Biochemist: The target is lysozyme from Bacteroidales, possibly a single domain of it: MTEAEAEALLRRDLMKRYALFRSYGKDALLLTVLSYNVGTSALLGYGKRPKSRLLRKLEAGDRDIYREYISYCHYRGRKVKSIERRRKMEFLLLYEK

The starting minibinder is: MLLFLIKIFGPKKAIRIFLNVLVEEKKKETGKSSKFSSKYLLSLAEPIVPVYIESFKEEGELF

Here is the predicted structure of the unmutated complex.
């Protein structure tokens, strides 16, 4: 497998999920990447599951979402520093004010 | 998918590929030039490898 083939596979997989968040405009890719960790239902809500605070803030036009984004850093109910660092790096790369 | 690529290319190269894809897709999303140079992204790849490997152990591979 070449790097070009790997990029194509990553991009294809990413774009399938991206479609779910397209309406969030410039926040769509950031949310797409996060959804691999927390699942789409945790962000968008489903049935009785409410929409996340993160998405509610974005829909209200509130651009101060760093705290909400990096809070997705728990595994089995415990905060994990490596996951938090990953969230911070994703935010650095993908967030536009 | 990313953990699969780590097995094929090793962690440094796989993470570099992943970061490049994200930055390029962000450019398409915003229509703006990247605020990160290729040099900066390459310099990130090696130090972030342990962060991603450790986080995959906790989350499982989803991307």
């Amino acid at each position: 497998m070449t790097e070009a083939e790997a990029e194509a596979l990553l991009r294809r997989d990413l774009m399938k999920r991206y479609a779910l968040f397209r309406s969030y405009g410039k926040d769509a890719l950031l949310l797409t990447v996060l959804s691999y960790n927390v699942g789409t239902s945790a962000l968008l809500g489903y049935g009785k599951r409410p929409k996340s605070r993160l998405l509610r803030k974005l829909e209200a036009g509130d651009r101060d979402i760093y705290r909400e984004y990096i809070s997705y850093c728990h595994y089995r109910g415990r905060k994990v520093k490596s996951i938090e660092r990953r969230r911070k790096m994703e935010f650095l790369l993908l967030y536009e004010k | 998918m990313l953990l699969f690529l780590i097995k094929i290319f090793g962690p440094k190269k796989a993470i570099r590929i992943f970061l490049n894809v994200l930055v390029e897709e962000k450019k398409k999303e915003t229509g703006k030039s990247s605020k990160f140079s290729s040099k900066y992204l390459l310099s990130l790849a090696e130090p972030i490898v342990p962060v991603y490997i450790e986080s995959f152990k906790e989350e499982g591979e989803l991307f």

Structural biologist: All structures and effects on binding here are computed rather than measured.

Biochemist: Would binder Glu25 to Asp count as an affinity-maturing mutation?

Structural biologist: No, it erodes predicted affinity. In helix 2, Glu25 forms a salt bridge with target Arg11 and lies against Arg11, Leu14, Met15 and Leu29. The shorter Asp keeps the bridge but loses the packing, suggesting that reach matters as well as charge. The starting design remains our template, the best so far.

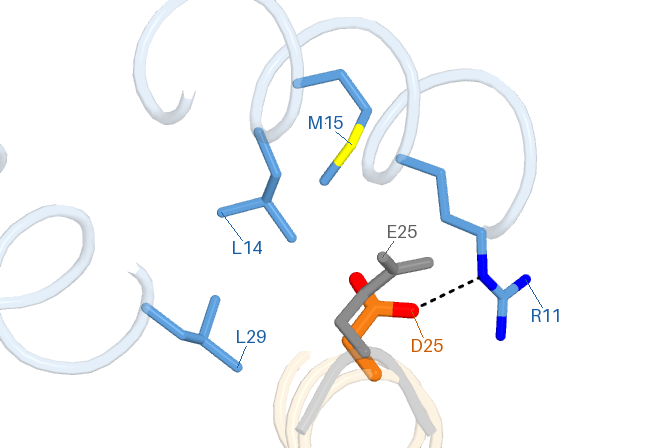
Binder Glu25 to Asp, with the old side chain gray, the new one orange, and target Arg11, Leu14, Met15 and Leu29 blue. In every panel, a dashed line is a polar contact in that particular model; the text counts only contacts that most of the models share.

Biochemist: Does binder Lys26 to Asp compromise recognition of the target?

Structural biologist: Yes, predicted recognition suffers severely. This helix 2 lysine hydrogen-bonds to the backbone of target Lys26 and Leu94 and rests against Leu29 and Leu94. A short acid probably cannot replace those interactions, though the mutant cannot be placed reliably on the target. Lysine stays.

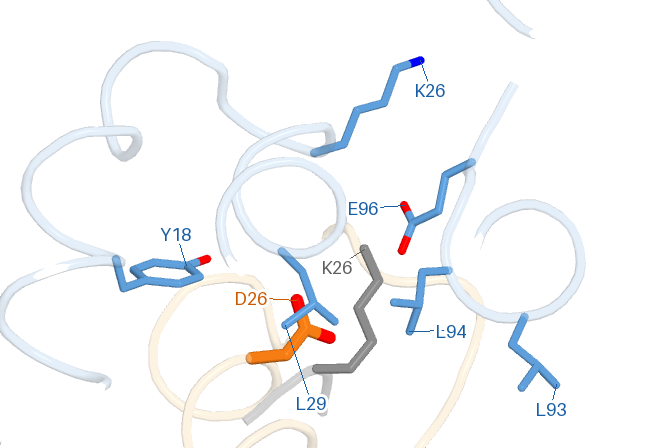
Binder Lys26 to Asp, with target Lys26, Leu29, Leu94 and Glu96.

Biochemist: Does binder Glu58 to Met push affinity up or down?

Structural biologist: Neither, the predictions suggest. Both side chains touch target Val80 from helix 3, so the charge seems dispensable here. The template is unchanged.

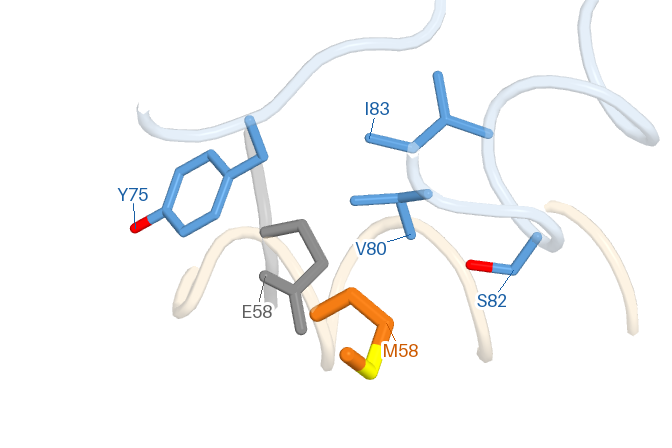
Binder Glu58 to Met, with target Tyr75, Val80, Ser82 and Ile83.

Biochemist: Would binder Pro47 to Glu mature affinity?

Structural biologist: Yes, predicted affinity improves, and Glu47 enters the template. The contacts don't explain why: Pro47 has no consistent partner, Glu47 only grazes target Met89, and binder Glu29 loses its bond to the target Ala28 backbone and its packing against Leu29. Removing a proline may steady helix 3.

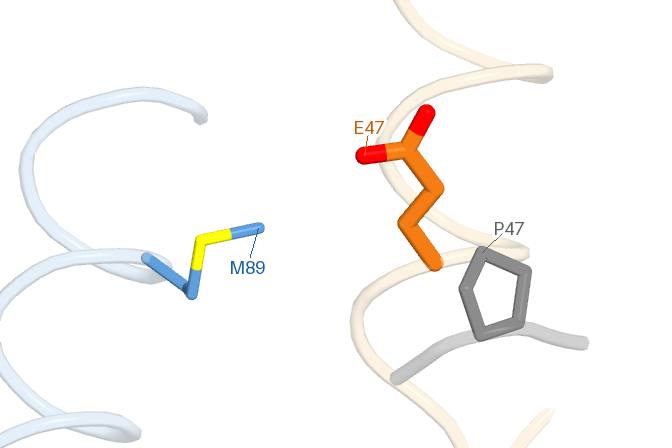
Binder Pro47 to Glu near target Met89, with the old binder superimposed on the new pose.

Biochemist: Do binder Glu29 to Tyr and Ile48 to Tyr together compromise recognition?

Structural biologist: Yes, modelled recognition weakens. Position 29, in helix 2, trades a hydrogen bond to target Tyr18 and contact with target Lys26 for packing against Met15. Position 48, in helix 3, keeps target Met89 but loses Leu93. Binder Lys26 also loses its bond to the target Leu94 backbone. Either ring could be responsible, and neither is kept.

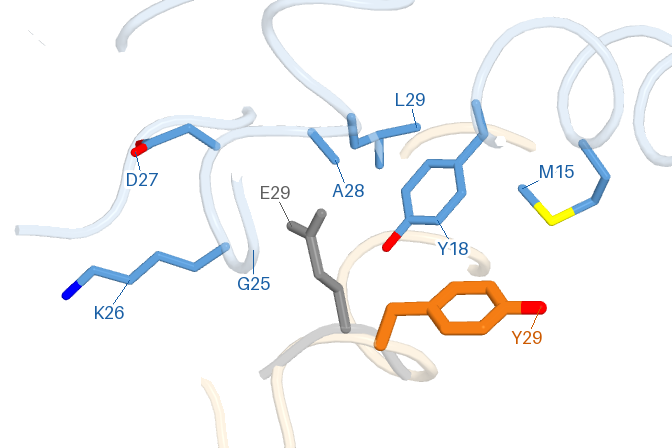
Binder Glu29 to Tyr, with target Met15, Tyr18, Lys26 and Leu29.

Biochemist: Which way does binder Ser55 to Ala move affinity?

Structural biologist: Neither way appreciably, as computed. Ala still fits against target Ile83 and Arg86 from helix 3, but gives up contact with Ser82 and a hydrogen bond to Arg86. That bond may contribute little, or a new one between binder Ser34 and target Glu96 may compensate. We keep Ser55.

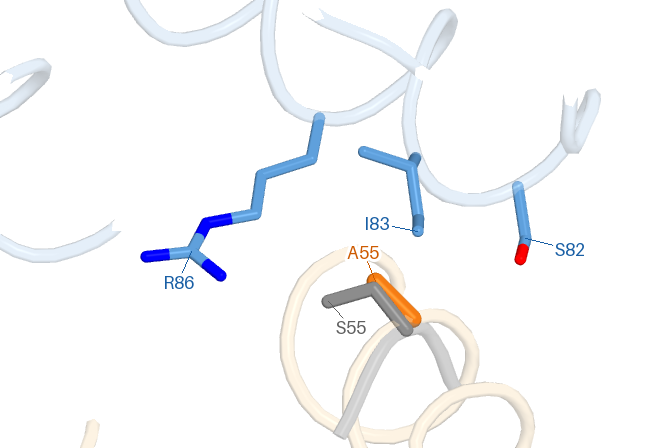
Binder Ser55 to Ala, with target Ser82, Ile83 and Arg86.

Biochemist: Is binder Met1 to Lys an affinity-maturing step?

Structural biologist: No, affinity is expected to fall. The binder's N-terminal Met lies against target Leu9 and Leu10, whereas Lys contacts Asp13 instead, without a salt bridge. The leucines probably prefer a nonpolar neighbor, and Met stays.

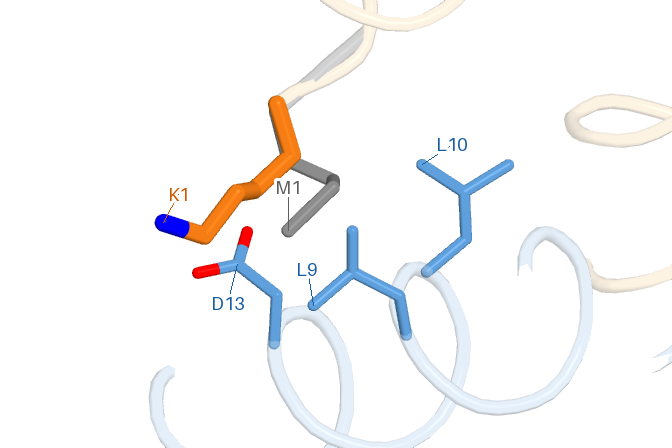
Binder Met1 to Lys, with target Leu9, Leu10 and Asp13.

Biochemist: Is recognition compromised by binder Phe9 to Asn with Phe56 to Glu?

Structural biologist: Yes, drastically in the predictions. Phe9, in helix 1, covers target Met1, Thr2, Glu3 and Ala6, while Phe56, in helix 3, leans on target Arg86. The mutant has no dependable binding arrangement. Losing aromatic surface is a plausible cause, but I can't separate the two mutations. Both phenylalanines stay.

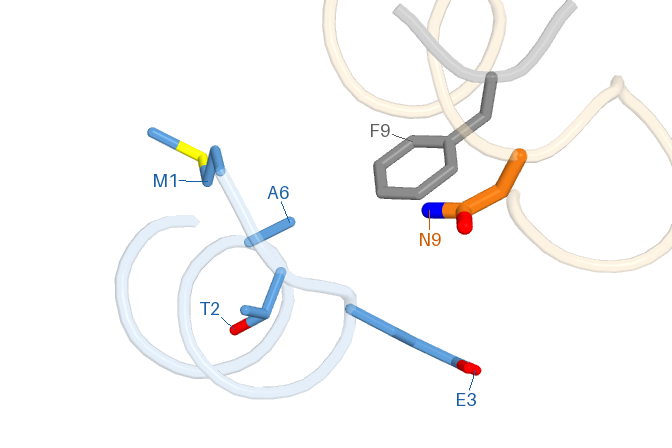
Binder Phe9 to Asn, with target Met1, Thr2, Glu3 and Ala6.

Biochemist: What is your view of binder Ile17 to Met with Glu58 to Asp: affinity up or down?

Structural biologist: Up, by prediction, and both join the template. In helix 2, position 17 keeps target Glu3 and exchanges Glu7 and Leu10 for Ala6. Asp58 touches target Val80 and hydrogen-bonds to Ser82, as Glu58 does in the outgoing template. Binder Met1 also gains target Asp13, and binder Ser34 bonds to target Glu96. Flexible Met may fit better, but neither mutation can take sole credit.

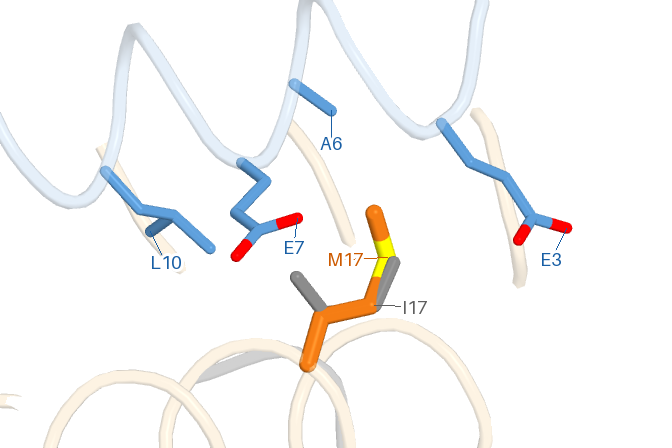
Binder Ile17 to Met, with target Glu3, Ala6, Glu7 and Leu10.

Biochemist: Does binder Glu59 to Gln mature affinity?

Structural biologist: No, predicted affinity stays flat. This helix 3 position keeps its backbone hydrogen bond to target Tyr75 and its packing against Tyr75 and Ile83. The salt bridge to target Arg86 disappears, so it apparently adds little. The template retains Glu59.

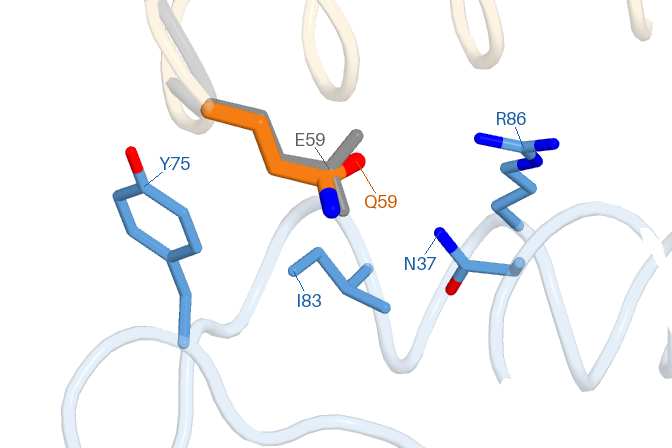
Binder Glu59 to Gln, with target Asn37, Tyr75, Ile83 and Arg86.

Biochemist: Do binder Lys13 to Ile and Val21 to Leu impair recognition?

Structural biologist: No, modelled recognition is essentially unaffected. Both sit in helix 2. Ile13 loses the salt bridge to target Glu3 and scarcely reaches it, while Leu21 adds target Leu10 to valine's contacts with Glu7 and Arg11. The effects could cancel, or both be small. Neither is adopted.

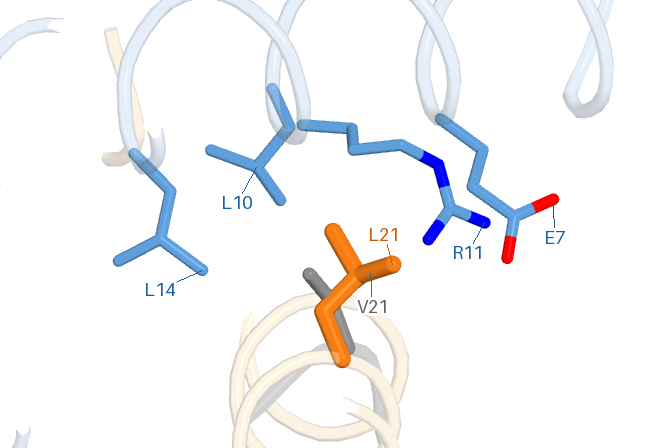
Binder Val21 to Leu, with target Glu7, Leu10, Arg11 and Leu14.

Biochemist: Does binder Lys13 to Tyr raise or lower affinity?

Structural biologist: Neither, it seems from the predictions. Tyr still lies against target Glu3, with a hydrogen bond replacing the salt bridge. Positive charge therefore looks optional here, though Lys13 remains.

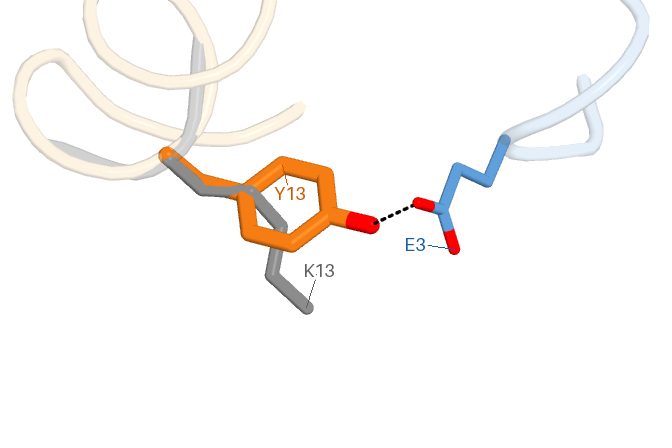
Binder Lys13 to Tyr, with target Glu3.

Biochemist: Would you call binder Glu24 to Asp affinity-maturing?

Structural biologist: No, computed affinity holds level. From helix 2, either acid pairs with target Arg11 while sitting near the negative charge of target Glu7. Shortening the side chain seems to preserve that balance of attraction and repulsion. Glu24 stays.

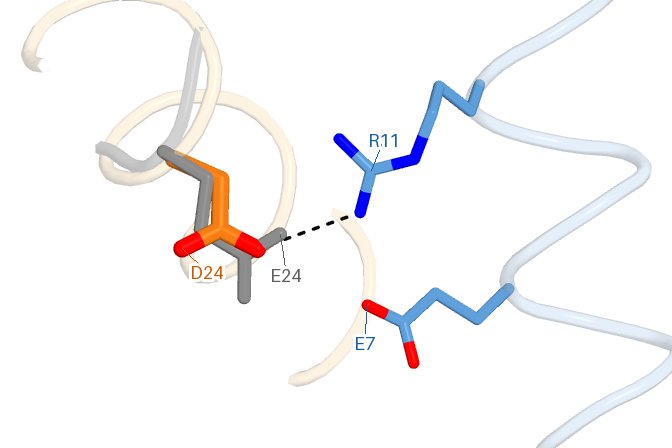
Binder Glu24 to Asp, with target Glu7 and Arg11.

Biochemist: Does binder Leu41 to Val compromise recognition?

Structural biologist: Yes, predicted recognition declines. Leu41 only brushes target Leu93, and Val makes no consistent contact, but binder Leu44 also loses its packing against target Leu92 and Leu93. Leu41 may help position helix 3, a job less suited to a smaller residue that favors helices less. We keep Leu.

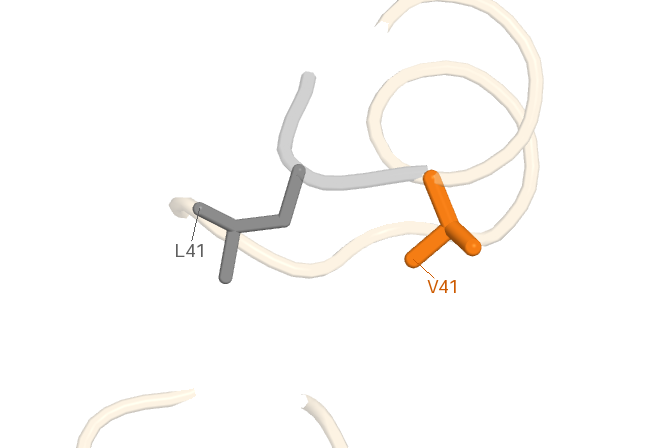
Binder Leu41 to Val, with the old binder superimposed on the new pose and no target residue near enough to draw.

Biochemist: Do binder Leu41 to Ser and Glu47 to Asp send affinity up or down?

Structural biologist: Down, as modelled. Their direct contacts don't account for it: position 41 still skims target Leu93, and neither acid at 47 steadily engages the target. Both replacements favor helices less, so helix 3 may be destabilized, though their separate effects are unknown. The template stands.

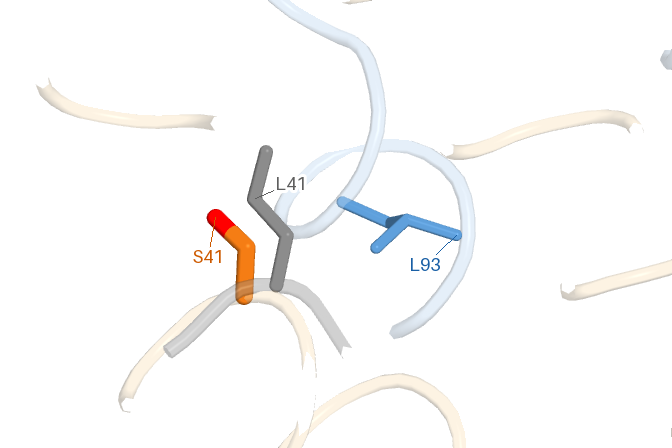
Binder Leu41 to Ser, with target Leu93.

Biochemist: Would binder Glu29 to Phe with Asp58 to Tyr be an affinity-maturing step?

Structural biologist: No, predicted affinity erodes sharply. Phe29 rests against target Tyr18 but loses glutamate's hydrogen bonds to Tyr18 and the Leu29 backbone. Tyr58 spreads over target Tyr75, Val80 and Ile83 but loses the bond to Ser82. The added packing apparently cannot replace the polar contacts, although either mutation could dominate. Neither is carried forward.

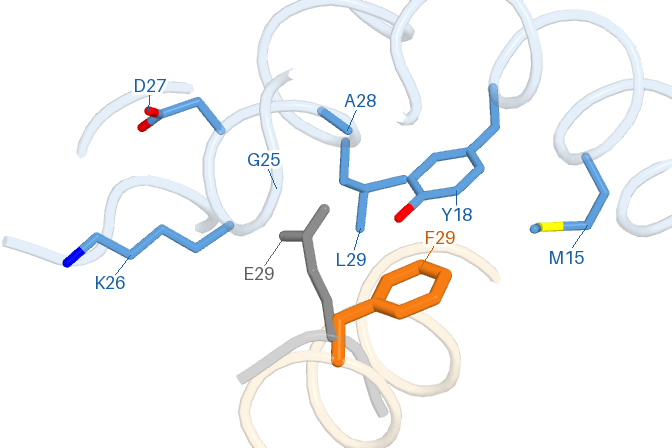
Binder Glu29 to Phe, with target Tyr18, Lys26 and Leu29.

Biochemist: Which design is best overall?

Structural biologist: The template carrying Pro47 to Glu, Ile17 to Met and Glu58 to Asp, which is predicted to bind far better than the start, with a confidently modelled interface: MLLFLIKIFGPKKAIRMFLNVLVEEKKKETGKSSKFSSKYLLSLAEEIVPVYIESFKDEGELF

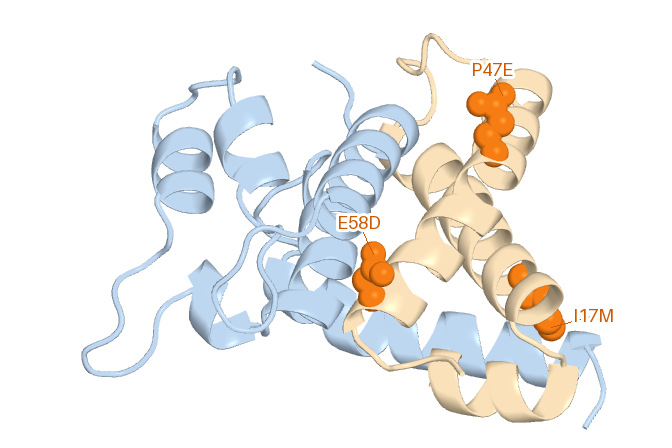
The whole final complex, with the target pale blue, the binder pale orange, and side chains that differ from the start as orange spheres.

Biochemist: What does this target want from a binder?

Structural biologist: The predictions favor long, charged side chains in helix 2 that both pack and make polar contacts. Binder Lys26 reaches the target backbone, and Glu25 spans target Arg11 and the nonpolar surface beside it. Avoid Asp at either. Binder Glu29 bonds to target Tyr18, and aromatic replacements look unfavorable, though they appear only in paired mutations.

Near the target's N-terminus, the predictions favor nonpolar cover from binder Met1 and probably Phe9, with Met17 alongside. In helix 3, binder Leu44 and Ile48 meet the target patch of Met89, Leu92 and Leu93, while binder Phe56 meets target Arg86. Helix-friendly Leu41 and Glu47 are favored despite little direct contact, so avoid shrinking 41 or restoring proline at 47. Binder positions 13, 24, 55 and 59 tolerate the substitutions discussed, and 58 accepts Met: a drawn salt bridge or hydrogen bond does not always add to predicted affinity.